The target was the bacterial plasmid maintenance system killer protein.

Target sequence: MIKNFACKETEKIFNRRISLKLPRDIQKTARRKLEILEGAEILMDLRIPPNNHLEKLSKDRNGQYSIRINDQWRICFEWRGGDAYNVEIVDYH

Starting antibody Fv, with each chain numbered sequentially: VH: QVQLVQSGAEVKKPGASVKVSCKASGYTFTSAADNWMRQAPGQGLEWMGWILIISGVTTYADKFQGRVTFTLDTSISTAYMELSRLRSDDTAVYYCARYPLGEDGIIKGLDIWGQGTLVTVSS VL: DVVMTQSPLSLPVTLGQPASISCRSSQSLLDSQGKNFLHWYLQKPGQSPQLLIYLASNRFSGVPDRFSGSGSGTDFTLKISRVEAEDVGVYYCMQDYDEALTFGQGTKLEIK

The two are predicted to dock like this:
């Protein structure tokens, strides 16, 4: 379950609103990925579908995970006790 | 035994709809995605989309967007594919297949397929 | 969508001889963790497809060791060291790296 967001634009998309600050062409996929994140019970649930490309992050995002929106954009989050925290859509170029 | 059992063959007229069932047994239904493929006579395999069973989130292939709907009845471990506004070129064998999370957490592709359901669309 | 191209499309083989099937993708299937999202299936006559090789090179449970997969990125190969009569059918590669799953055209293996 998603418990909070690290940015307002990500929260808008999760709540079925259009963001004027994020690319229009990623928002449908981003919302679908946020719904997948909301429905996950354990971290490993996020390995399916495989196009999520679940990844544990390092360096400046150590302790976080990501799932892929496309080659450029990801959803980053922290995972604790079956819940996702500080969820945000990130330009991961 | 781990298996997917599909509903029987269907004959339809153009413009109708068809709903194919896919009943799972022998595994935990919610730890997988249910995928749908079709195969026209003498042709290759074409992916139609999937449904993530734990959440009900769907992805449809662009070609079928607006004509196909995936649904679940988790109480009987069954997935459904409904295709509307049928045309003669929708004549195919329709397959369900599971995409499981393996016991070791390693993804292994579409490991179990249903037996297939022939849908014939003719006027 | 990722285009998967197989060659040859028809493969007549003498019983007991080796066979090789190529699959090429229109983009890399290799992720940042070194996994190739490429799988091989066999569809025997009148049957559903069955998984042979997952993640390019891993044999699925119950698949004979005469089957092997190799390759990375965009170029992949399925090999059968000694073809048996039960190996007849259509072989497909499939990618699940992208949002849409796509299959190769199929390679029909026959005993000549």
């Amino acid at each position: 379950m998603i418990k909070n967001f690290a940015c307002k634009e990500t929260e808008k998309i999760f709540n079925r609103r259009i963001s004027l600050k994020l690319p229009r062409d990623i928002q449908k996929t981003a919302r679908r990925k946020l719904e997948i994140l909301e429905g996950a019970e354990i971290l490993m649930d996020l390995r399916i579908p495989p196009n999520n490309h679940l990844e544990k992050l390092s360096k400046d995002r150590n302790g976080q995970y990501s799932i892929r929106i496309n080659d450029q954009w990801r959803i980053c989050f922290e995972w604790r006790g079956g819940d996702a925290y500080n969820v945000e859509i990130v330009d991961y170029h | 035994q781990v298996q997917l059992v599909q509903s029987g063959a269907e004959v339809k007229k153009p413009g109708a709809s068809v709903k194919v069932s896919c009943k799972a047994s022998g595994y935990t239904f919610t730890s997988a995605a249910d995928n749908w493929m079709r195969q026209a006579p003498g042709q290759g395999l074409e992916w139609m989309g999937w449904i993530l069973i734990i959440s009900g989130v769907t992805t449809y292939a662009d070609k079928f967007q607006g004509r196909v709907t995936f649904t679940l009845d988790t109480s009987i471990s069954t997935a459904y594919m409904e295709l509307s506004r049928l045309r003669s070129d929708d004549t195919a064998v329709y397959y369900c297949a599971r995409y499981p999370l393996g016991e070791d957490g390693i993804i292994k592709g579409l490991d179990i397929w249903g037996q297939g359901t022939l849908v014939t669309v003719s006027s | 969508d990722v285009v998967m191209t197989q060659s040859p499309l028809s493969l007549p083989v003498t019983l007991g001889q080796p066979a090789s099937i190529s699959c090429r993708s229109s983009q890399s299937l290799l992720d940042s963790q070194g996994k190739n999202f490429l799988h091989w299936y066999l569809q025997k006559p009148g049957q559903s497809p069955q998984l042979l090789i997952y993640l390019a090179s891993n044999r699925f449970s119950g698949v004979p060791d005469r089957f092997s997969g190799s390759g990375s990125g965009t170029d992949f190969t399925l090999k059968i060291s000694r073809v048996e009569a039960e190996d007849v059918g259509v072989y497909y590669c499939m990618q699940d790296y992208d949002e849409a799953l796509t299959f190769g055209q199929g390679t029909k293996l026959e005993i000549k």

All structures and binding effects described here were predicted by computer, not measured at the bench.

The first candidate put tyrosine in place of heavy-chain Trp50, in CDR-H2, and predicted affinity rose over that of the starting design. Both rings lay against the target's Pro49. Nearby, heavy-chain Thr59 settled against the target's Arg32, while light-chain Glu99 lost a hydrogen bond to the target's Asn51. The smaller ring may have let its neighbours fit better while still offering the proline a flat face. This candidate became the parent sequence.

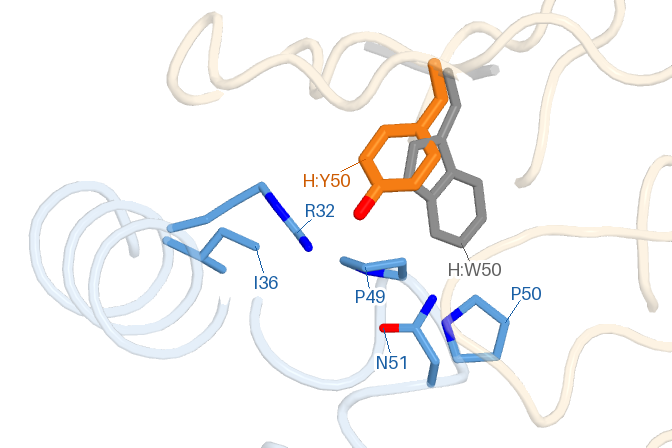
Tyrosine (orange) in place of heavy-chain Trp50 (gray), with the target's Arg32, Ile36, Pro49, Pro50 and Asn51 in blue. Dashes in these pictures mark polar contacts in a single prediction; the text follows the consensus of the predictions, so the two can differ.

With lysine in place of light-chain Glu99, in CDR-L3, the modelled interaction was strongly disfavoured. The glutamate had touched the target's Thr29 and formed salt bridges with its Arg32 and Lys33. The variant could not be placed reliably on the target, but a positive charge facing that basic patch probably turned attraction into repulsion.

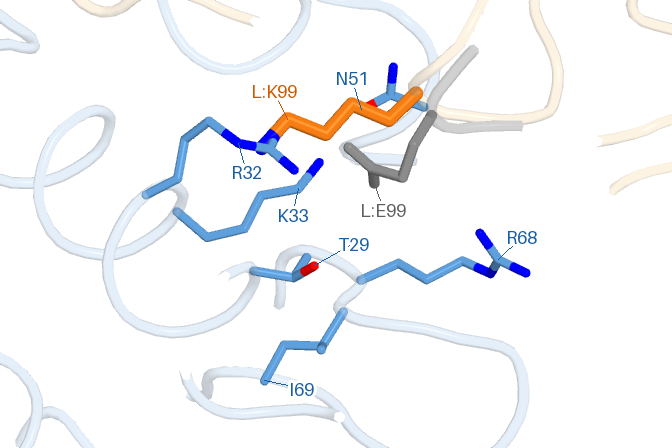
Lysine in place of light-chain Glu99, overlaid on the parent's pose near the target's Thr29, Arg32, Lys33 and Arg68.

The candidate with valine in place of heavy-chain Tyr50 looked, in the prediction, like a far worse binder than the parent sequence. Valine kept no lasting hold on the target's Pro49. Light-chain Asp98 also lost a backbone hydrogen bond to the target's Asn51, and light-chain Glu99 lost its salt bridge to the target's Lys33. A short, branched side chain apparently could not fill the space the ring had occupied.

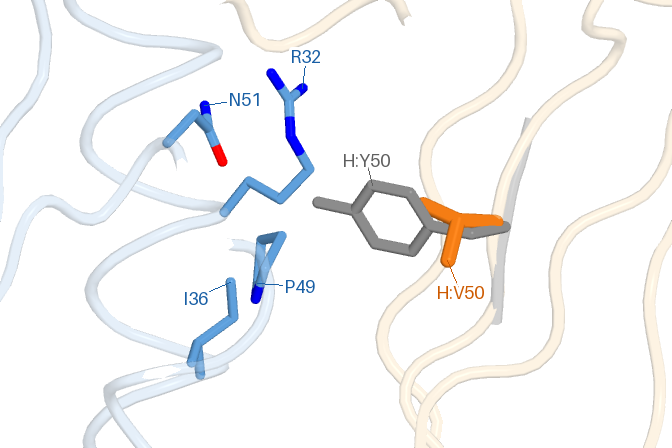
Valine in place of heavy-chain Tyr50, with the target's Arg32, Ile36, Pro49 and Asn51.

Carrying aspartate in place of light-chain Glu99, the computed complex appeared about as stable as the parent's. The shorter acid no longer touched the target's Thr29 but still paired with its Arg32 and Lys33, suggesting that charge mattered more than reach. Heavy-chain Ser55 picked up the target's Gly39, and heavy-chain Val57 let go of the target's Arg32. The parent sequence kept its glutamate.

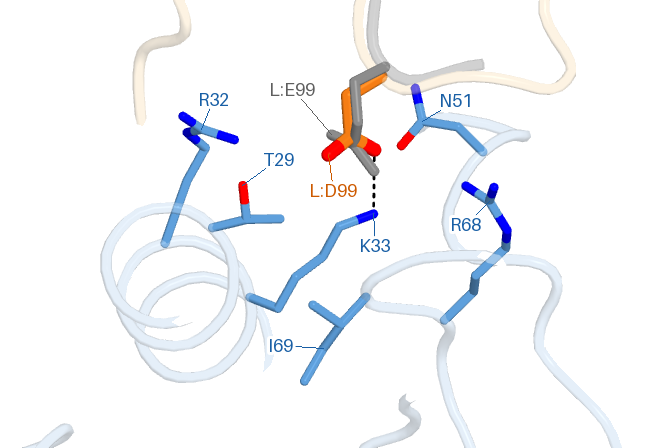
Aspartate in place of light-chain Glu99, with the target's Thr29, Arg32, Lys33 and Arg68.

Next came serine in place of light-chain Tyr97, in CDR-L3. It hurt predicted binding. The backbone hydrogen bond to the target's His53 survived, as it did not need the ring, but the side-chain packing against the target's His53 and Arg68 disappeared. Losing that broad aromatic surface was the likely cost, and the tyrosine stayed.

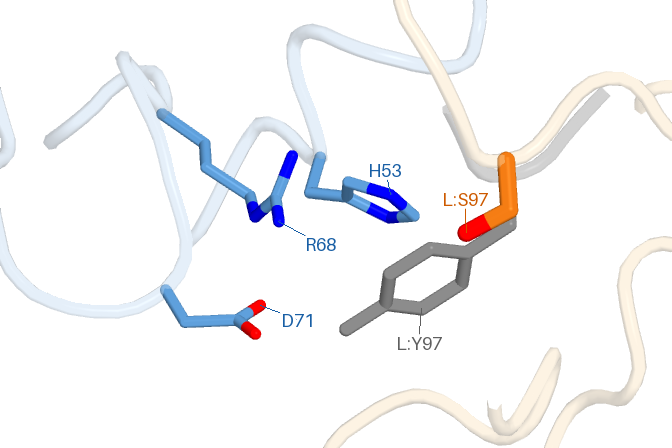
Serine in place of light-chain Tyr97, with the target's His53, Arg68 and Asp71.

Glutamate in place of heavy-chain Tyr50 yielded a binder expected to grip the target far less firmly than the parent sequence. No dependable binding arrangement emerged, so the new contacts were unknown. The tyrosine had covered the target's Pro49, and a carboxylate there would presumably have had to shed water for a nonpolar partner that offered little in return.

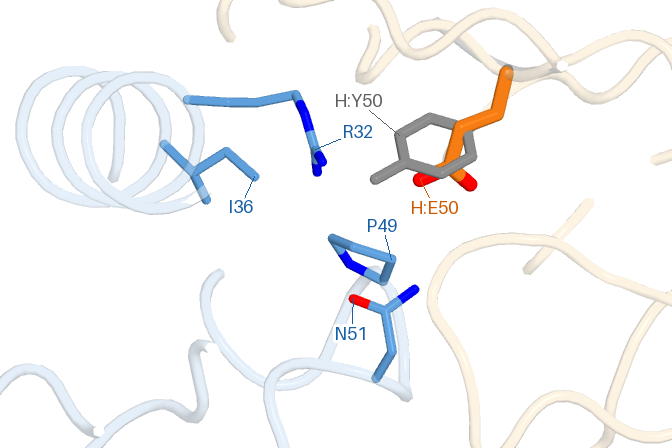
Glutamate in place of heavy-chain Tyr50, overlaid on the parent's pose near the target's Arg32, Ile36, Pro49 and Asn51.

With valine in place of heavy-chain Ile107, in CDR-H3, predicted affinity increased over that of the parent sequence. Isoleucine had rested on the target's Pro50, and valine, though a carbon smaller, met its Arg47 as well. Light-chain Lys35 also no longer sat close to that like-charged arginine. The trim may have let the loop nestle more closely while staying hydrophobic. The mutation joined heavy-chain Tyr50 in the parent sequence.

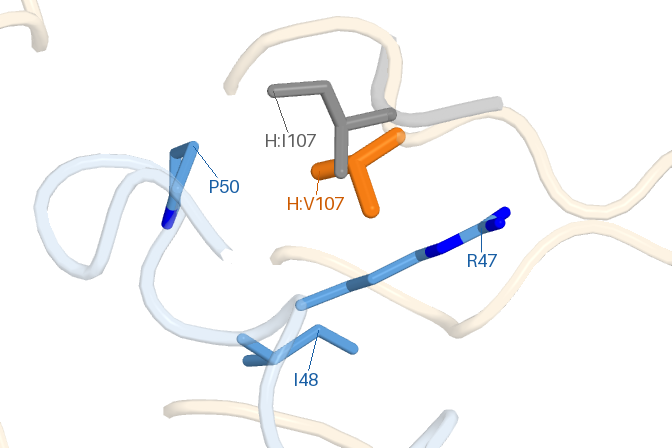
Valine in place of heavy-chain Ile107, with the target's Arg47, Ile48 and Pro50.

With phenylalanine in place of heavy-chain Leu52, in CDR-H2, the interaction was predicted to be heavily disfavoured. Leucine had fitted among the target's Ile36, Ile48 and Pro49, whereas the variant's position on the target was uncertain. Both side chains are hydrophobic, so the trouble was more likely shape, with a rigid ring too bulky for the space.

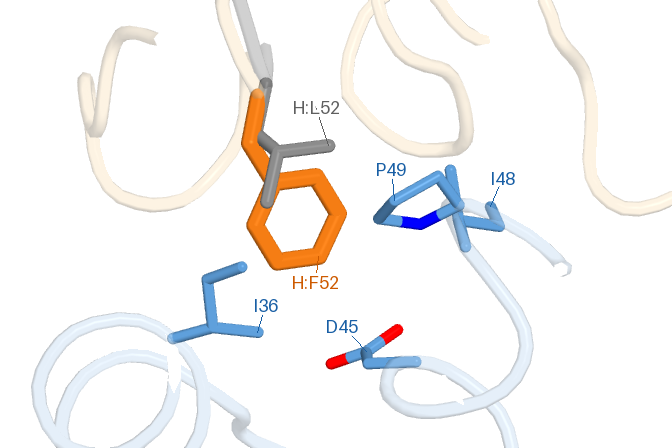
Phenylalanine in place of heavy-chain Leu52, with the target's Ile36, Asp45, Ile48 and Pro49.

The candidate with tyrosine in place of heavy-chain Val57, also in CDR-H2, looked like a much worse binder than the parent sequence when modelled. Valine had tucked against Arg32, Glu35 and Ile36 on a target helix. The variant gave no trustworthy structure of the complex, but a large ring plausibly crowded a spot where the loop ran close to that helix.

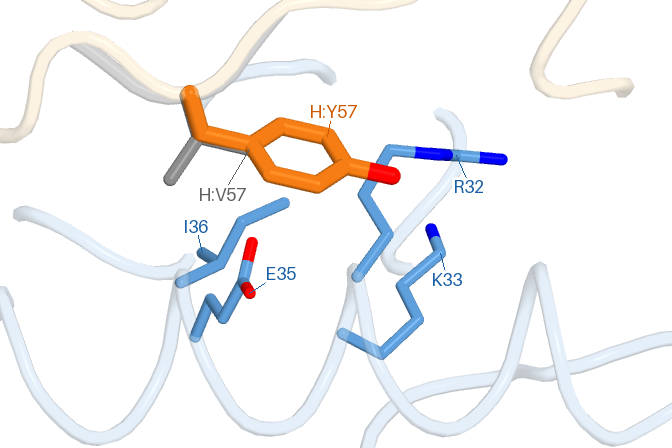
Tyrosine in place of heavy-chain Val57, overlaid on the parent's pose near the target's Arg32, Lys33, Glu35 and Ile36.

Carrying serine in place of light-chain Asp98, in CDR-L3, the predicted complex appeared roughly as stable as the parent's. Aspartate had made a backbone hydrogen bond to the target's Asn51 and a salt bridge with its Arg68, while serine only grazed Asn51. Among other shifts, light-chain Ser32 lost a hydrogen bond to the target's Glu55, and heavy-chain Leu101 gained contact with the target's Arg47. The lost polar links were perhaps worth little, or were offset by the new packing. The aspartate was retained.

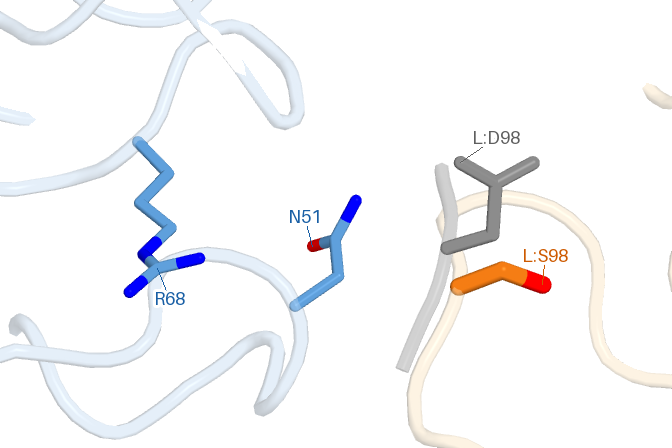
Serine in place of light-chain Asp98, with the target's Asn51 and Arg68.

Then there was isoleucine in place of heavy-chain Leu52. It left predicted binding essentially unchanged. Isoleucine kept the target's Ile36 and Pro49 but missed its Ile48, and light-chain Tyr97 slipped off the target's Arg68. An aliphatic side chain of the same volume seemed to serve about equally well despite branching differently. Leucine remained in the parent sequence.

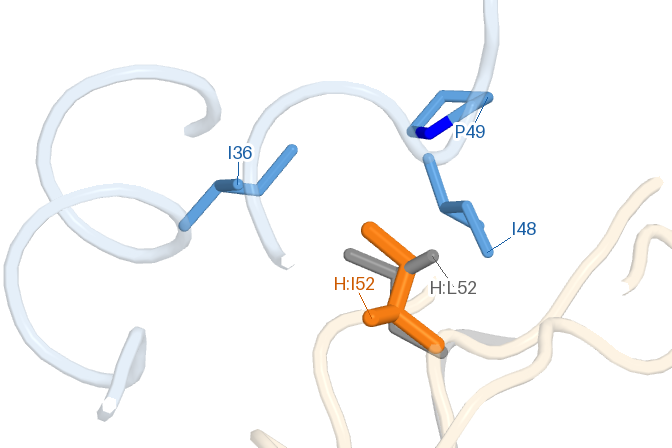
Isoleucine in place of heavy-chain Leu52, with the target's Ile36, Ile48 and Pro49.

Phenylalanine in place of light-chain Leu101, in CDR-L3, gave a binder computed to hold the target much less firmly than the parent sequence. Leucine had only brushed the target's Asn51, and the ring made a new contact with its Ile48. However, heavy-chain Ile54 came away from the target's Glu41, and light-chain Glu99 lost a backbone hydrogen bond to the target's Asn51. The added bulk may have nudged the partners out of alignment, costing more than the local contact was worth.

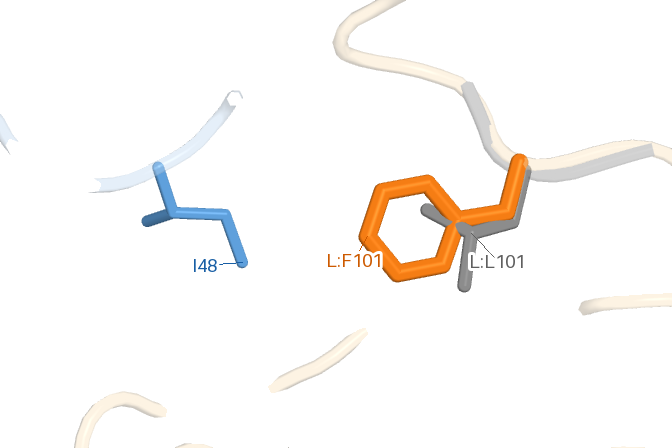
Phenylalanine in place of light-chain Leu101, with the parent overlaid on the new pose beside the target's Ile48.

With lysine in place of heavy-chain Tyr99, in CDR-H3, predicted affinity fell far below that of the parent sequence. Tyrosine had leaned on the target's Pro50, and the lysine variant found no convincing way to sit on the target. A flexible, charged chain was probably a poor substitute for a ring on this nonpolar stretch.

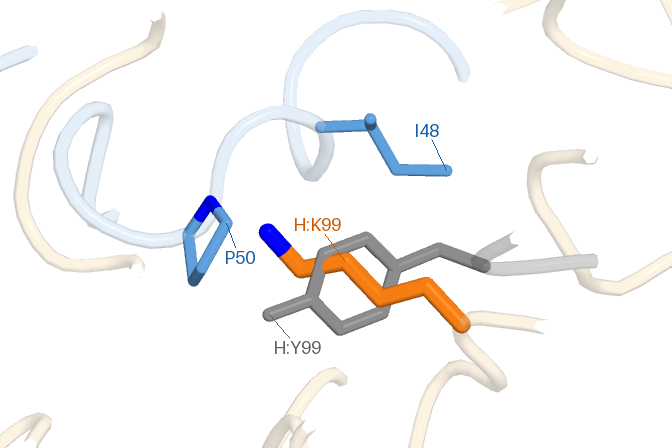
Lysine in place of heavy-chain Tyr99, with the target's Ile48 and Pro50.

With valine in place of heavy-chain Thr58, in CDR-H2, the modelled interaction was largely unaffected. Each of these similarly shaped residues merely skimmed the target's Arg32, so the hydroxyl seemed to contribute little. Light-chain Lys35 moved back near the target's Arg47 without evident penalty, which suggested that this repulsion was minor. The parent sequence stayed as it was.

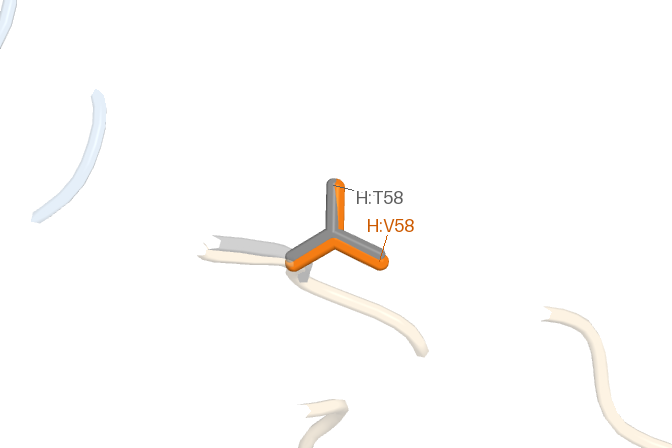
Valine in place of heavy-chain Thr58, with no target residue near enough to be drawn.

Carrying glutamate in place of heavy-chain Val57, the complex appeared far less stable than the parent's in the prediction. Its geometry was too uncertain to read contacts from. Valine had lain against the target's Arg32, Glu35 and Ile36. Although the arginine offered an opposite charge, a longer, acidic side chain may have been cramped against the helix or repelled by the target's Glu35.

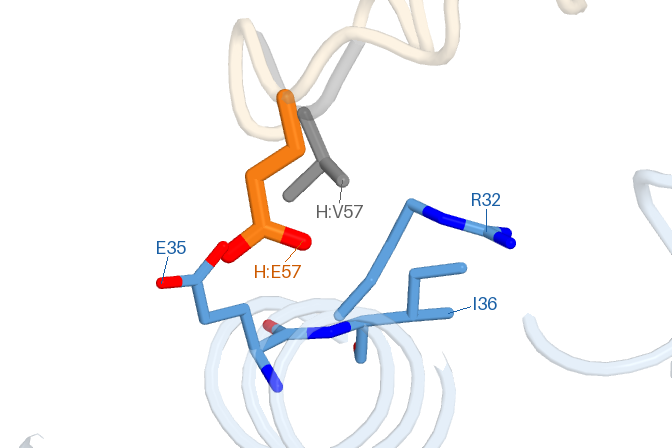
Glutamate in place of heavy-chain Val57, overlaid on the parent's pose near the target's Arg32, Glu35 and Ile36.

Tryptophan in place of heavy-chain Tyr99 yielded a binder predicted to grip the target more firmly than the parent sequence. Where tyrosine had met only the target's Pro50, the indole spread across its Ile48, Pro49 and Pro50. That wider hydrophobic cover apparently outweighed the loss of light-chain Glu99's backbone hydrogen bond to the target's Asn51 and the return of light-chain Lys35 toward the target's Arg47. The mutation was kept.

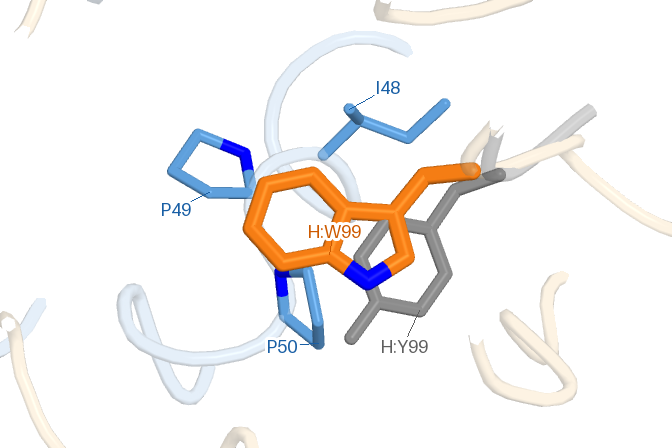
Tryptophan in place of heavy-chain Tyr99, with the target's Ile48, Pro49 and Pro50.

That candidate was the best overall. It combined heavy-chain Tyr50, Trp99 and Val107 with an unchanged light chain, and was predicted to bind far better than the starting design, through an interface modelled with confidence.

Final sequence: VH: QVQLVQSGAEVKKPGASVKVSCKASGYTFTSAADNWMRQAPGQGLEWMGYILIISGVTTYADKFQGRVTFTLDTSISTAYMELSRLRSDDTAVYYCARWPLGEDGIVKGLDIWGQGTLVTVSS VL: DVVMTQSPLSLPVTLGQPASISCRSSQSLLDSQGKNFLHWYLQKPGQSPQLLIYLASNRFSGVPDRFSGSGSGTDFTLKISRVEAEDVGVYYCMQDYDEALTFGQGTKLEIK

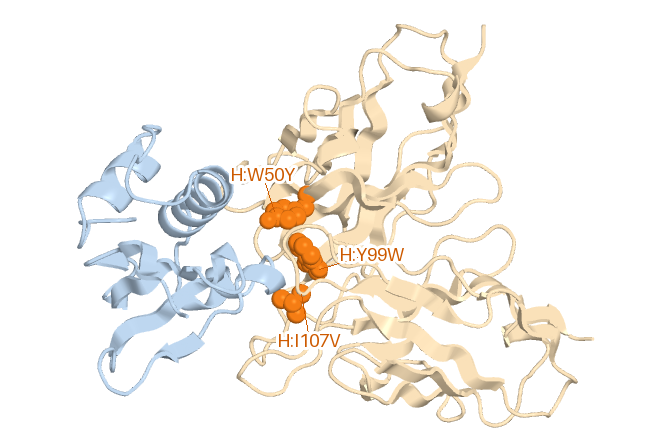
The whole final complex, with the target in pale blue, the binder in pale orange and the side chains that differ from the start as orange spheres.

Above all, the predictions favoured well-fitted hydrophobic cover for the target loop from Arg47 to Pro50. That meant aromatic rings at heavy-chain positions 50 and 99, with tyrosine the best tried at the first and tryptophan at the second. Around them, it meant aliphatic side chains of modest size: leucine or isoleucine at heavy-chain 52, valine at heavy-chain 107, and valine at heavy-chain 57 against the neighbouring target helix.

On the light chain, the predictions favoured an acid of either length at position 99, facing the target's Arg32 and Lys33, and a ring at position 97 against the target's His53. Light-chain 98 and heavy-chain 58 each tolerated the one mutation tried. The changes to avoid were charges at heavy-chain 50, 57 and 99, a positive charge at light-chain 99, small side chains replacing the rings at heavy-chain 50 and light-chain 97, and bulky rings at heavy-chain 52 and 57 or light-chain 101.